# Designing a nanobody against a Paenibacillus carrier domain-containing protein

The target is a carrier domain-containing protein from Paenibacillus, or possibly one domain of it.

Target sequence: MELRIGAELIESTVFASIRKTLSMKEGTVIDPNGLLERDLGMDSIDMLDVLHSIEKSLKISIELLDFAAYFRGSLSEEAFRDENGLLTEEGRMQVQAVLPHAAVEAGMHIRHLFKVLRVTDFLTFVLVKAEQHVHSAIS

Starting nanobody, numbered sequentially along the chain: QVQLVESGGGLVQPGGSLRLSCAASRSISDVLLAGWYRQAPGKERESVASHTLSGNTYYADSVKGRFTISRDNAKNTVYLQMNSLKPEDTAVYYCTTRYLFSPINSWGQGTQVTVSS

Predicted starting complex, target first:
Amino acid sequence: MELRIGAELIESTVFASIRKTLSMKEGTVIDPNGLLERDLGMDSIDMLDVLHSIEKSLKISIELLDFAAYFRGSLSEEAFRDENGLLTEEGRMQVQAVLPHAAVEAGMHIRHLFKVLRVTDFLTFVLVKAEQHVHSAIS
Amino acid sequence: QVQLVESGGGLVQPGGSLRLSCAASRSISDVLLAGWYRQAPGKERESVASHTLSGNTYYADSVKGRFTISRDNAKNTVYLQMNSLKPEDTAVYYCTTRYLFSPINSWGQGTQVTVSS
């Protein structure tokens, strides 16, 4: 109950931050299945601005390296990607489970994951980071 | 994990209506995103309708005004009401859910909708 109420506020904050950064009208409907780059036109600078806005609004810390950890899940770094930054087969399977809409090909370089992120993937990432922040403060 | 079972598909004439149901094996009250996708033969799977935790809905342009997504948390069921059906709506329809704090979507097996005169 408490987590669901907090999650609705986080959802509202994320959508509001995207609208503000991309100069959308207040209340603009954003397709949660839309790709951040292809469909919203969000580039890496926009992403940083959105993250900053969310950090200020929610008083949490979100680092860009957290995206790799989000996709990696419980895999070790070595199980996830090779020395050249290419996904292992185990890493590919993990990313494919997180991104069921994307064709995650063998040997994909991790730097290309941004291009296949949906709004809902980003929202889930922020929710996870916010939950980790709350758990750290309570424990 | 959650099991999703779609039902309500079938053969219908153009202009007809169908109501798809997606029964979930556990509570959907904390589902962040519930949605319906469809895939026609030879085409890529496409998002049709989505319903977020806060109540926001989204519809593909091709179905706006004809389709309505809803959920019934008490019955752990997500619905897609499809009105004014067209031959172009012919596809396998898949239900999907993403729970709060989960990195993984769950998918149903799909239900066939065929719109033919």
């Amino acid at each position: 109950m408490e987590l669901r109420i907090g999650a609705e506020l986080i959802e509202s904050t994320v959508f509001a931050s995207i609208r503000k950064t991309l100069s959308m009208k207040e209340g603009t409907v954003i397709d949660p299945n839309g790709l951040l780059e292809r469909d919203l036109g969000m580039d890496s600078i926009d992403m940083l601005d959105v993250l900053h806005s969310i950090e200020k609004s929610l008083k949490i810390s979100i680092e860009l390296l957290d995206f790799a950890a989000y996709f990696r899940g419980s895999l070790s770094e070595e199980a996830f990607r090779d020395e050249n930054g290419l996904l292992t087969e185990e890493g590919r399977m993990q990313v494919q489970a997180v991104l069921p809409h994307a064709a995650v090909e063998a040997g994909m370089h991790i730097r290309h994951l941004f291009k296949v992120l949906r709004v809902t993937d980003f929202l889930t990432f922020v929710l996870v980071k916010a939950e980790q922040h709350v758990h750290s403060a309570i424990s | 994990q959650v099991q999703l079972v779609e039902s309500g598909g079938g053969l219908v004439q153009p202009g007809g209506s169908l109501r798809l149901s997606c029964a979930a094996s556990r509570s959907i009250s904390d589902v962040l995103l519930a949605g319906w996708y469809r895939q026609a033969p030879g085409k890529e799977r496409e998002s049709v309708a989505s319903h977020t935790l806060s109540g926001n809905t989204y519809y593909a342009d091709s179905v706006k005004g004809r389709f309505t997504i809803s959920r019934d948390n008490a019955k752990n069921t997500v619905y897609l009401q499809m009105n004014s059906l067209k031959p172009e709506d012919t596809a396998v329809y898949y239900c999907t859910t993403r729970y709060l704090f989960s990195p993984i979507n769950s998918w149903g097996q799909g239900t066939q909708v065929t719109v033919s005169s």

All structures here are computed models of target and binder, so every binding outcome is a prediction rather than a measurement.

## 1. R98I and L100Q

The first candidate makes two changes in the binder's CDR3, R98I and L100Q, and predicted binding is weaker. In the starting design, R98 forms a salt bridge with target D121 while lying near the like charge of target R118, and L100 rests against target A7 and L127. Isoleucine removes the charge behind both attraction and repulsion, and glutamine brings a polar group to a hydrophobic spot. The candidate cannot be placed reliably on the target, and either change could be responsible.

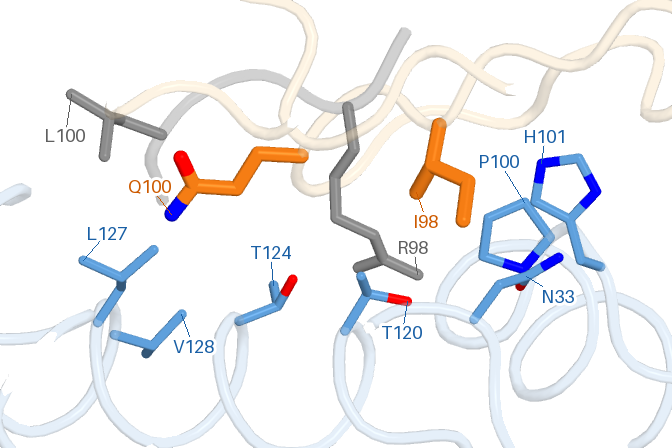
R98I and L100Q near target T120, T124 and L127, with old side chains in gray, new ones in orange and target residues in blue. Throughout, dashed lines are the polar contacts of just the one model drawn; a bond that most other predictions lack is treated as absent in the text.

## 2. P103R

With P103R in CDR3, computed binding goes down relative to the starting design. The proline touches target V98, whereas the arginine candidate has no dependable pose. A long, charged side chain may suit that nonpolar contact poorly, and losing proline may also loosen the loop.

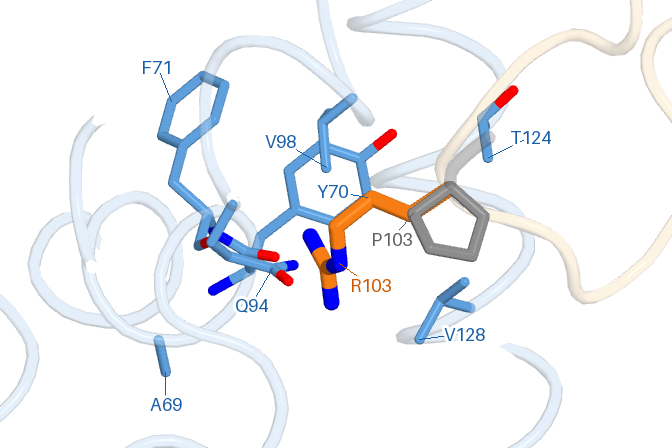
P103R laid onto the earlier design's pose, near target Y70, V98 and V128.

## 3. Y58D

The CDR2 change Y58D gives weaker predicted binding. The tyrosine lies against target D31 and P32. Aspartate would remove the ring that covers the proline and bring a negative charge near D31, a plausible explanation, although the new contacts are uncertain.

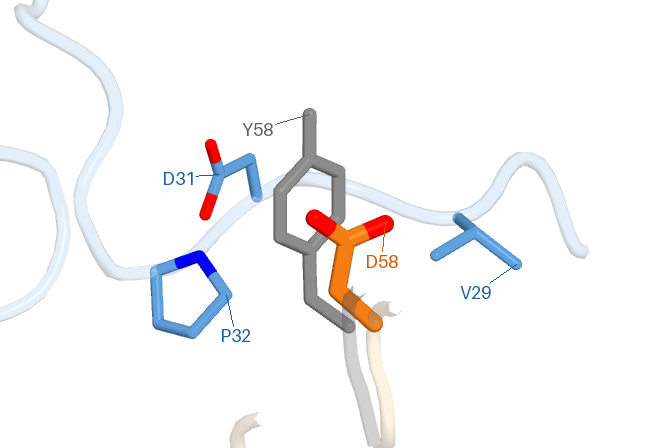
Y58D beside target V29, D31 and P32.

## 4. L100N

Changing CDR3 by L100N alone sends computed binding down. No trustworthy pose emerges, but a small polar amide is probably a poor substitute for leucine against target A7 and L127. The same mismatch may have affected the glutamine in candidate 1.

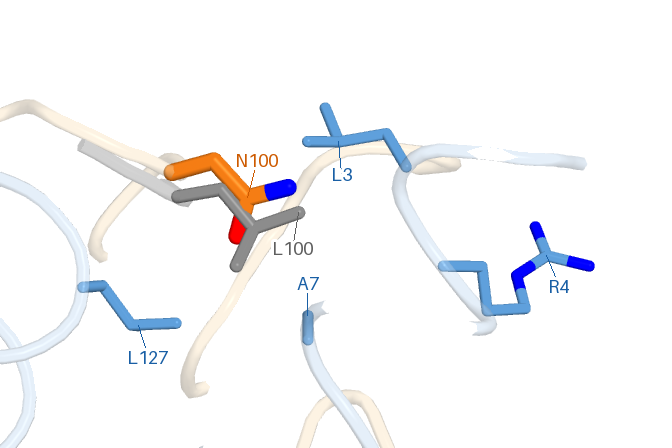
L100N with target L3, R4, A7 and L127.

## 5. T52H

This candidate carries T52H in CDR2, and its predicted binding is weaker. The threonine hydrogen-bonds to target E11 and fits against E11 and P32. A histidine ring may be too bulky for that space, though the model is too uncertain to show a clash.

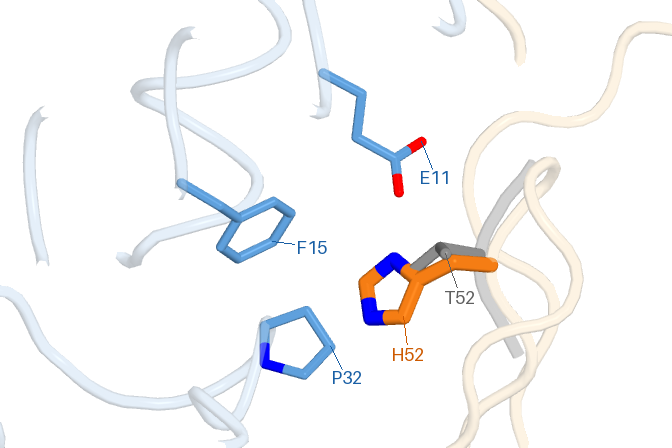
T52H overlaid on the earlier design's pose, with target E11, F15 and P32.

## 6. T52N and R98I

When T52N in CDR2 is paired with R98I in CDR3, computed binding goes down. The pair alters a hydrogen-bond partner of target E11 and removes the salt bridge to target D121, and the binder's placement becomes unclear. Both candidates containing R98I fare worse, which hints that the arginine matters, but neither isolates it.

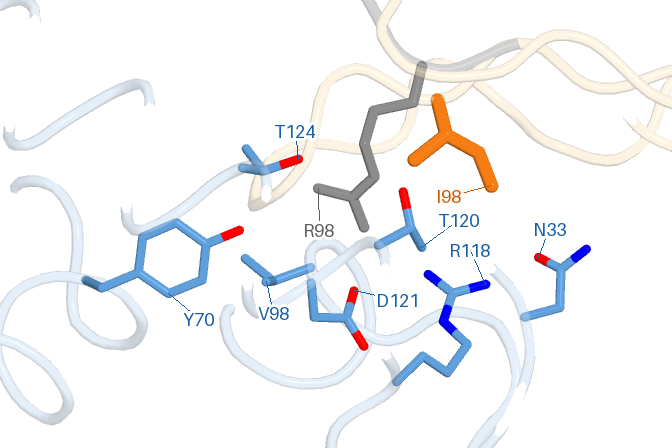
R98I placed on the earlier design's pose, near target R118, D121 and T124.

## 7. L32I and F101G

Combining L32I in CDR1 with F101G in CDR3 makes predicted binding weaker. L32 contacts target L123 and L127, and F101 covers L127, V128 and E131 on the same helical stretch. Glycine removes an entire ring and adds flexibility, so it seems the likelier cause, but the changes come together and yield no reliable pose.

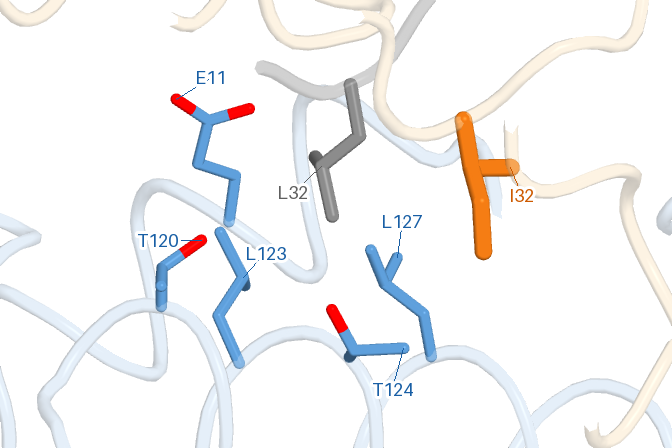
L32I near target T120, L123 and L127.

## 8. L53P

Computed binding falls with L53P in CDR2, so the starting design remains the best design so far. The leucine sits against target R4, A7 and E8. Proline has less reach, restricts the backbone and lacks an amide hydrogen. Any of these could matter, and the uncertain model cannot distinguish them.

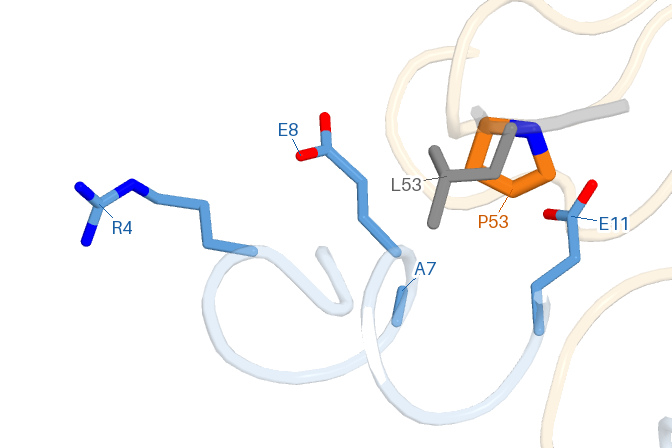
L53P with target R4, A7, E8 and E11.

## 9. Y58W

The CDR2 change Y58W gives much stronger predicted binding. Tryptophan keeps the tyrosine's contacts with target D31 and P32 and also reaches V29. Its larger ring probably covers more of this target loop, a reading that fits the loss seen with small, charged aspartate. This candidate becomes the best design so far.

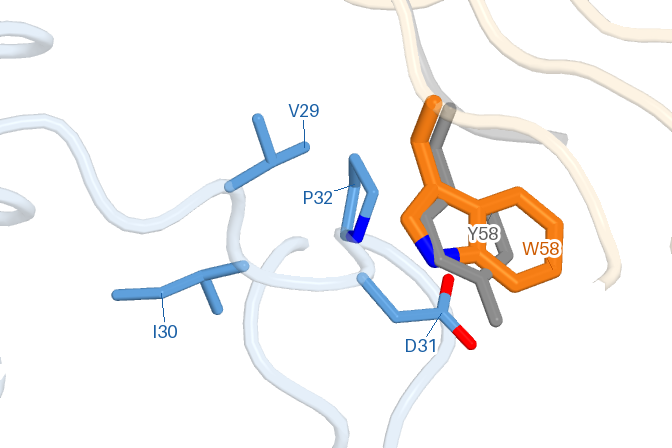
Y58W beside target V29, I30, D31 and P32.

## 10. S29E

Adding S29E in CDR1 leaves computed binding about the same. Binder S29 has a backbone hydrogen bond with target R4, while the glutamate only grazes that residue. Opposite charges might be expected to pair, but no salt bridge appears. The change is not kept.

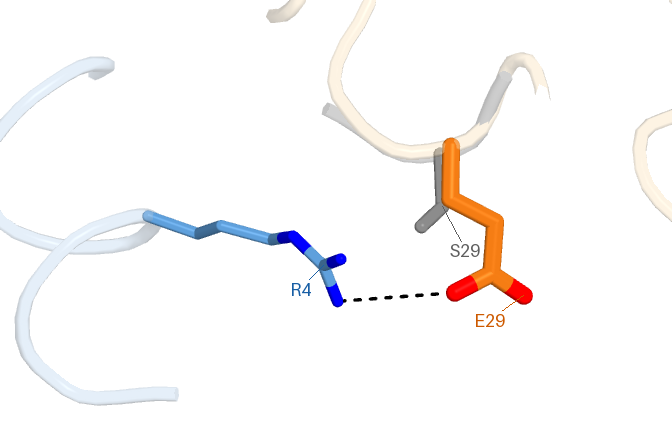
S29E and target R4.

## 11. L53F and F101Y

With L53F in CDR2 and F101Y in CDR3, predicted binding is stronger. F53 still lies against target A7 and E8, loses the leucine's packing and backbone hydrogen bond with R4, and gains a backbone hydrogen bond with E11. Y101 retains target L127 and V128 but gives up L3 and E131, which F101 touches in the Y58W design. The bond between binder S29 and target R4 also disappears.

These contacts do not readily explain the gain, and neither change can be credited alone. Both are carried forward.

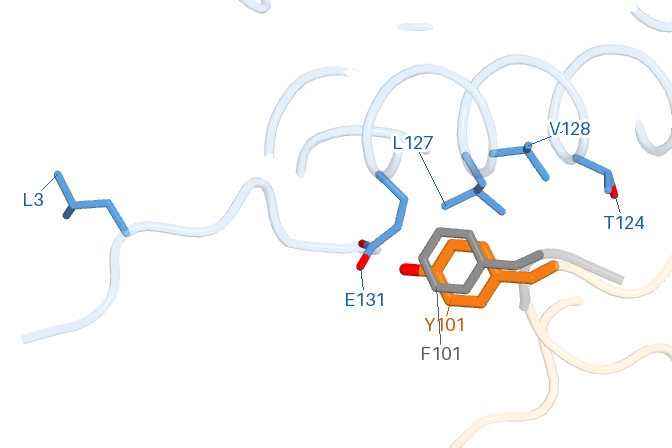
F101Y with target L3, L127, V128 and E131.

## 12. N105D

Computed binding goes up when N105D is added in CDR3. The asparagine hardly reaches target R118, but aspartate, of nearly the same size, forms a salt bridge with it. The negative charge may also ease the repulsion between that arginine and binder R98. Elsewhere, binder Y37 gains packing against target N33, and binder W58 against target I30. N105D joins the best design so far.

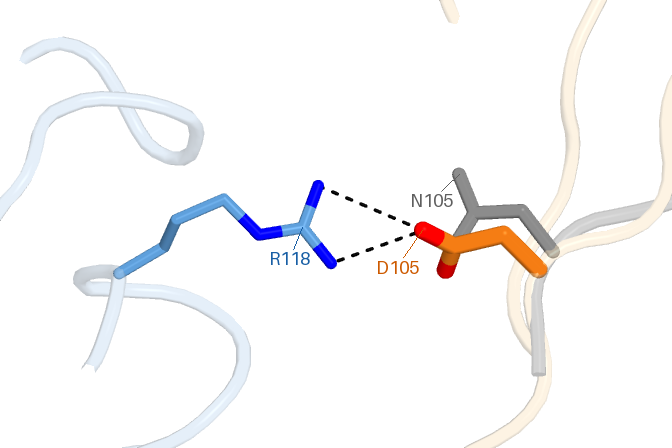
N105D and target R118.

## 13. T52I

The CDR2 change T52I makes little difference to predicted binding and is not adopted. Isoleucine loses the hydrogen bond to target E11 but still touches that residue and adds F15. Binder N56 also loses its bond to E11, and W58 its contact with target I30. The new hydrophobic contact may offset these losses.

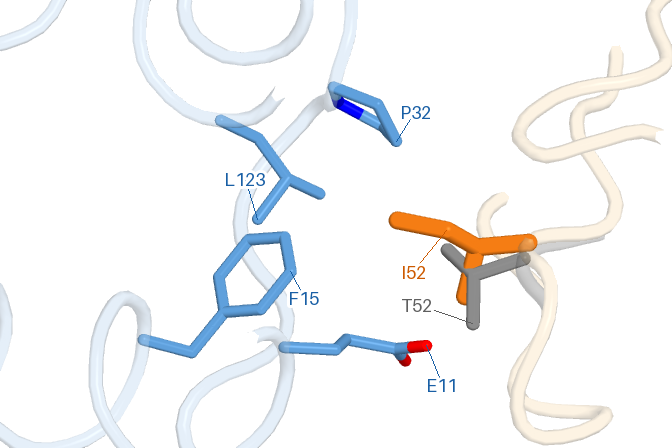
T52I among target E11, F15, P32 and L123.

## 14. L32A

After L32A in CDR1, computed binding is essentially unchanged. Leucine leans on target L123 and L127, while alanine makes no consistent contact, so this packing appears to contribute little. That adds to the suspicion of F101G in candidate 7, although the surrounding sequence now differs. L32 stays.

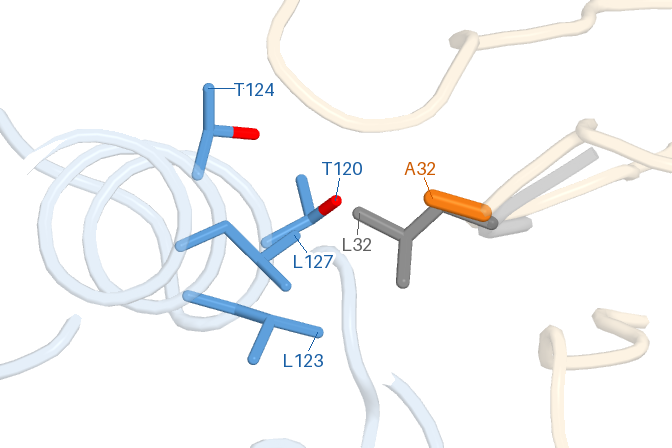
L32A near target T120, L123, T124 and L127.

## 15. T52S

Predicted binding holds steady with T52S in CDR2. Serine preserves the hydrogen bond to target E11 without the threonine's packing. Binder R98 gains a hydrogen bond to the backbone of target T120, while W58 loses target I30. The threonine's methyl group seems dispensable, but removing it brings no clear benefit, and T52 is retained.

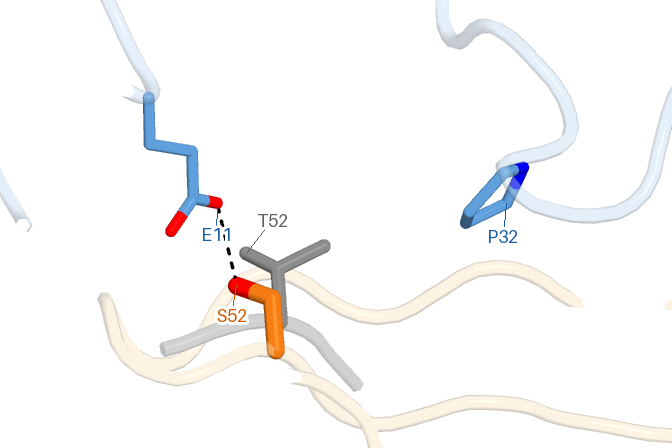
T52S with target E11 and P32.

## The resulting design and what the target favors

The best design overall is candidate 12, which carries L53F, Y58W, F101Y and N105D. Its predicted binding is much stronger than that of the starting design, and its interface is modeled with confidence.

Final sequence: QVQLVESGGGLVQPGGSLRLSCAASRSISDVLLAGWYRQAPGKERESVASHTFSGNTWYADSVKGRFTISRDNAKNTVYLQMNSLKPEDTAVYYCTTRYLYSPIDSWGQGTQVTVSS

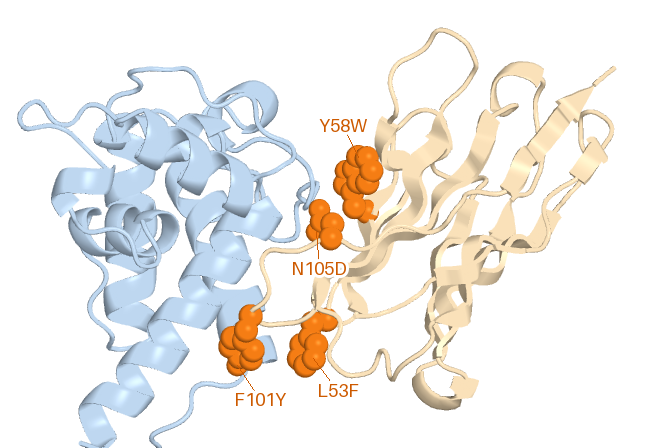
The final complex, with the target in pale blue, the binder in pale orange and the side chains changed by L53F, Y58W, F101Y and N105D as orange spheres.

The predictions favor a large aromatic side chain at binder position 58, where tryptophan spans the target loop from V29 to P32, and an acidic one at 105 to pair with target R118. Each preference is supported by a single change. They also favor hydrophobic leucine at 100, against target A7 and L127. F53, facing target A7 and E8, and Y101, facing L127 and V128, are supported only as a pair.

Polar contacts complete the modeled interface. Binder R98 pairs with target D121, and binder T52, S54 and N56 hydrogen-bond to target E11. Binder Y37, S47 and S50 do the same with target N33. Of these positions, only 52 is tested alone: it accepts serine or isoleucine, suggesting that modest size matters more than the hydrogen bond. Positions 29 and 32 also show some tolerance.

The predictions argue against aspartate at 58, a polar amide at 100, histidine at 52, proline at 53 and arginine at 103. On the less direct evidence of paired changes, they also favor keeping the arginine at 98 and an aromatic ring at 101.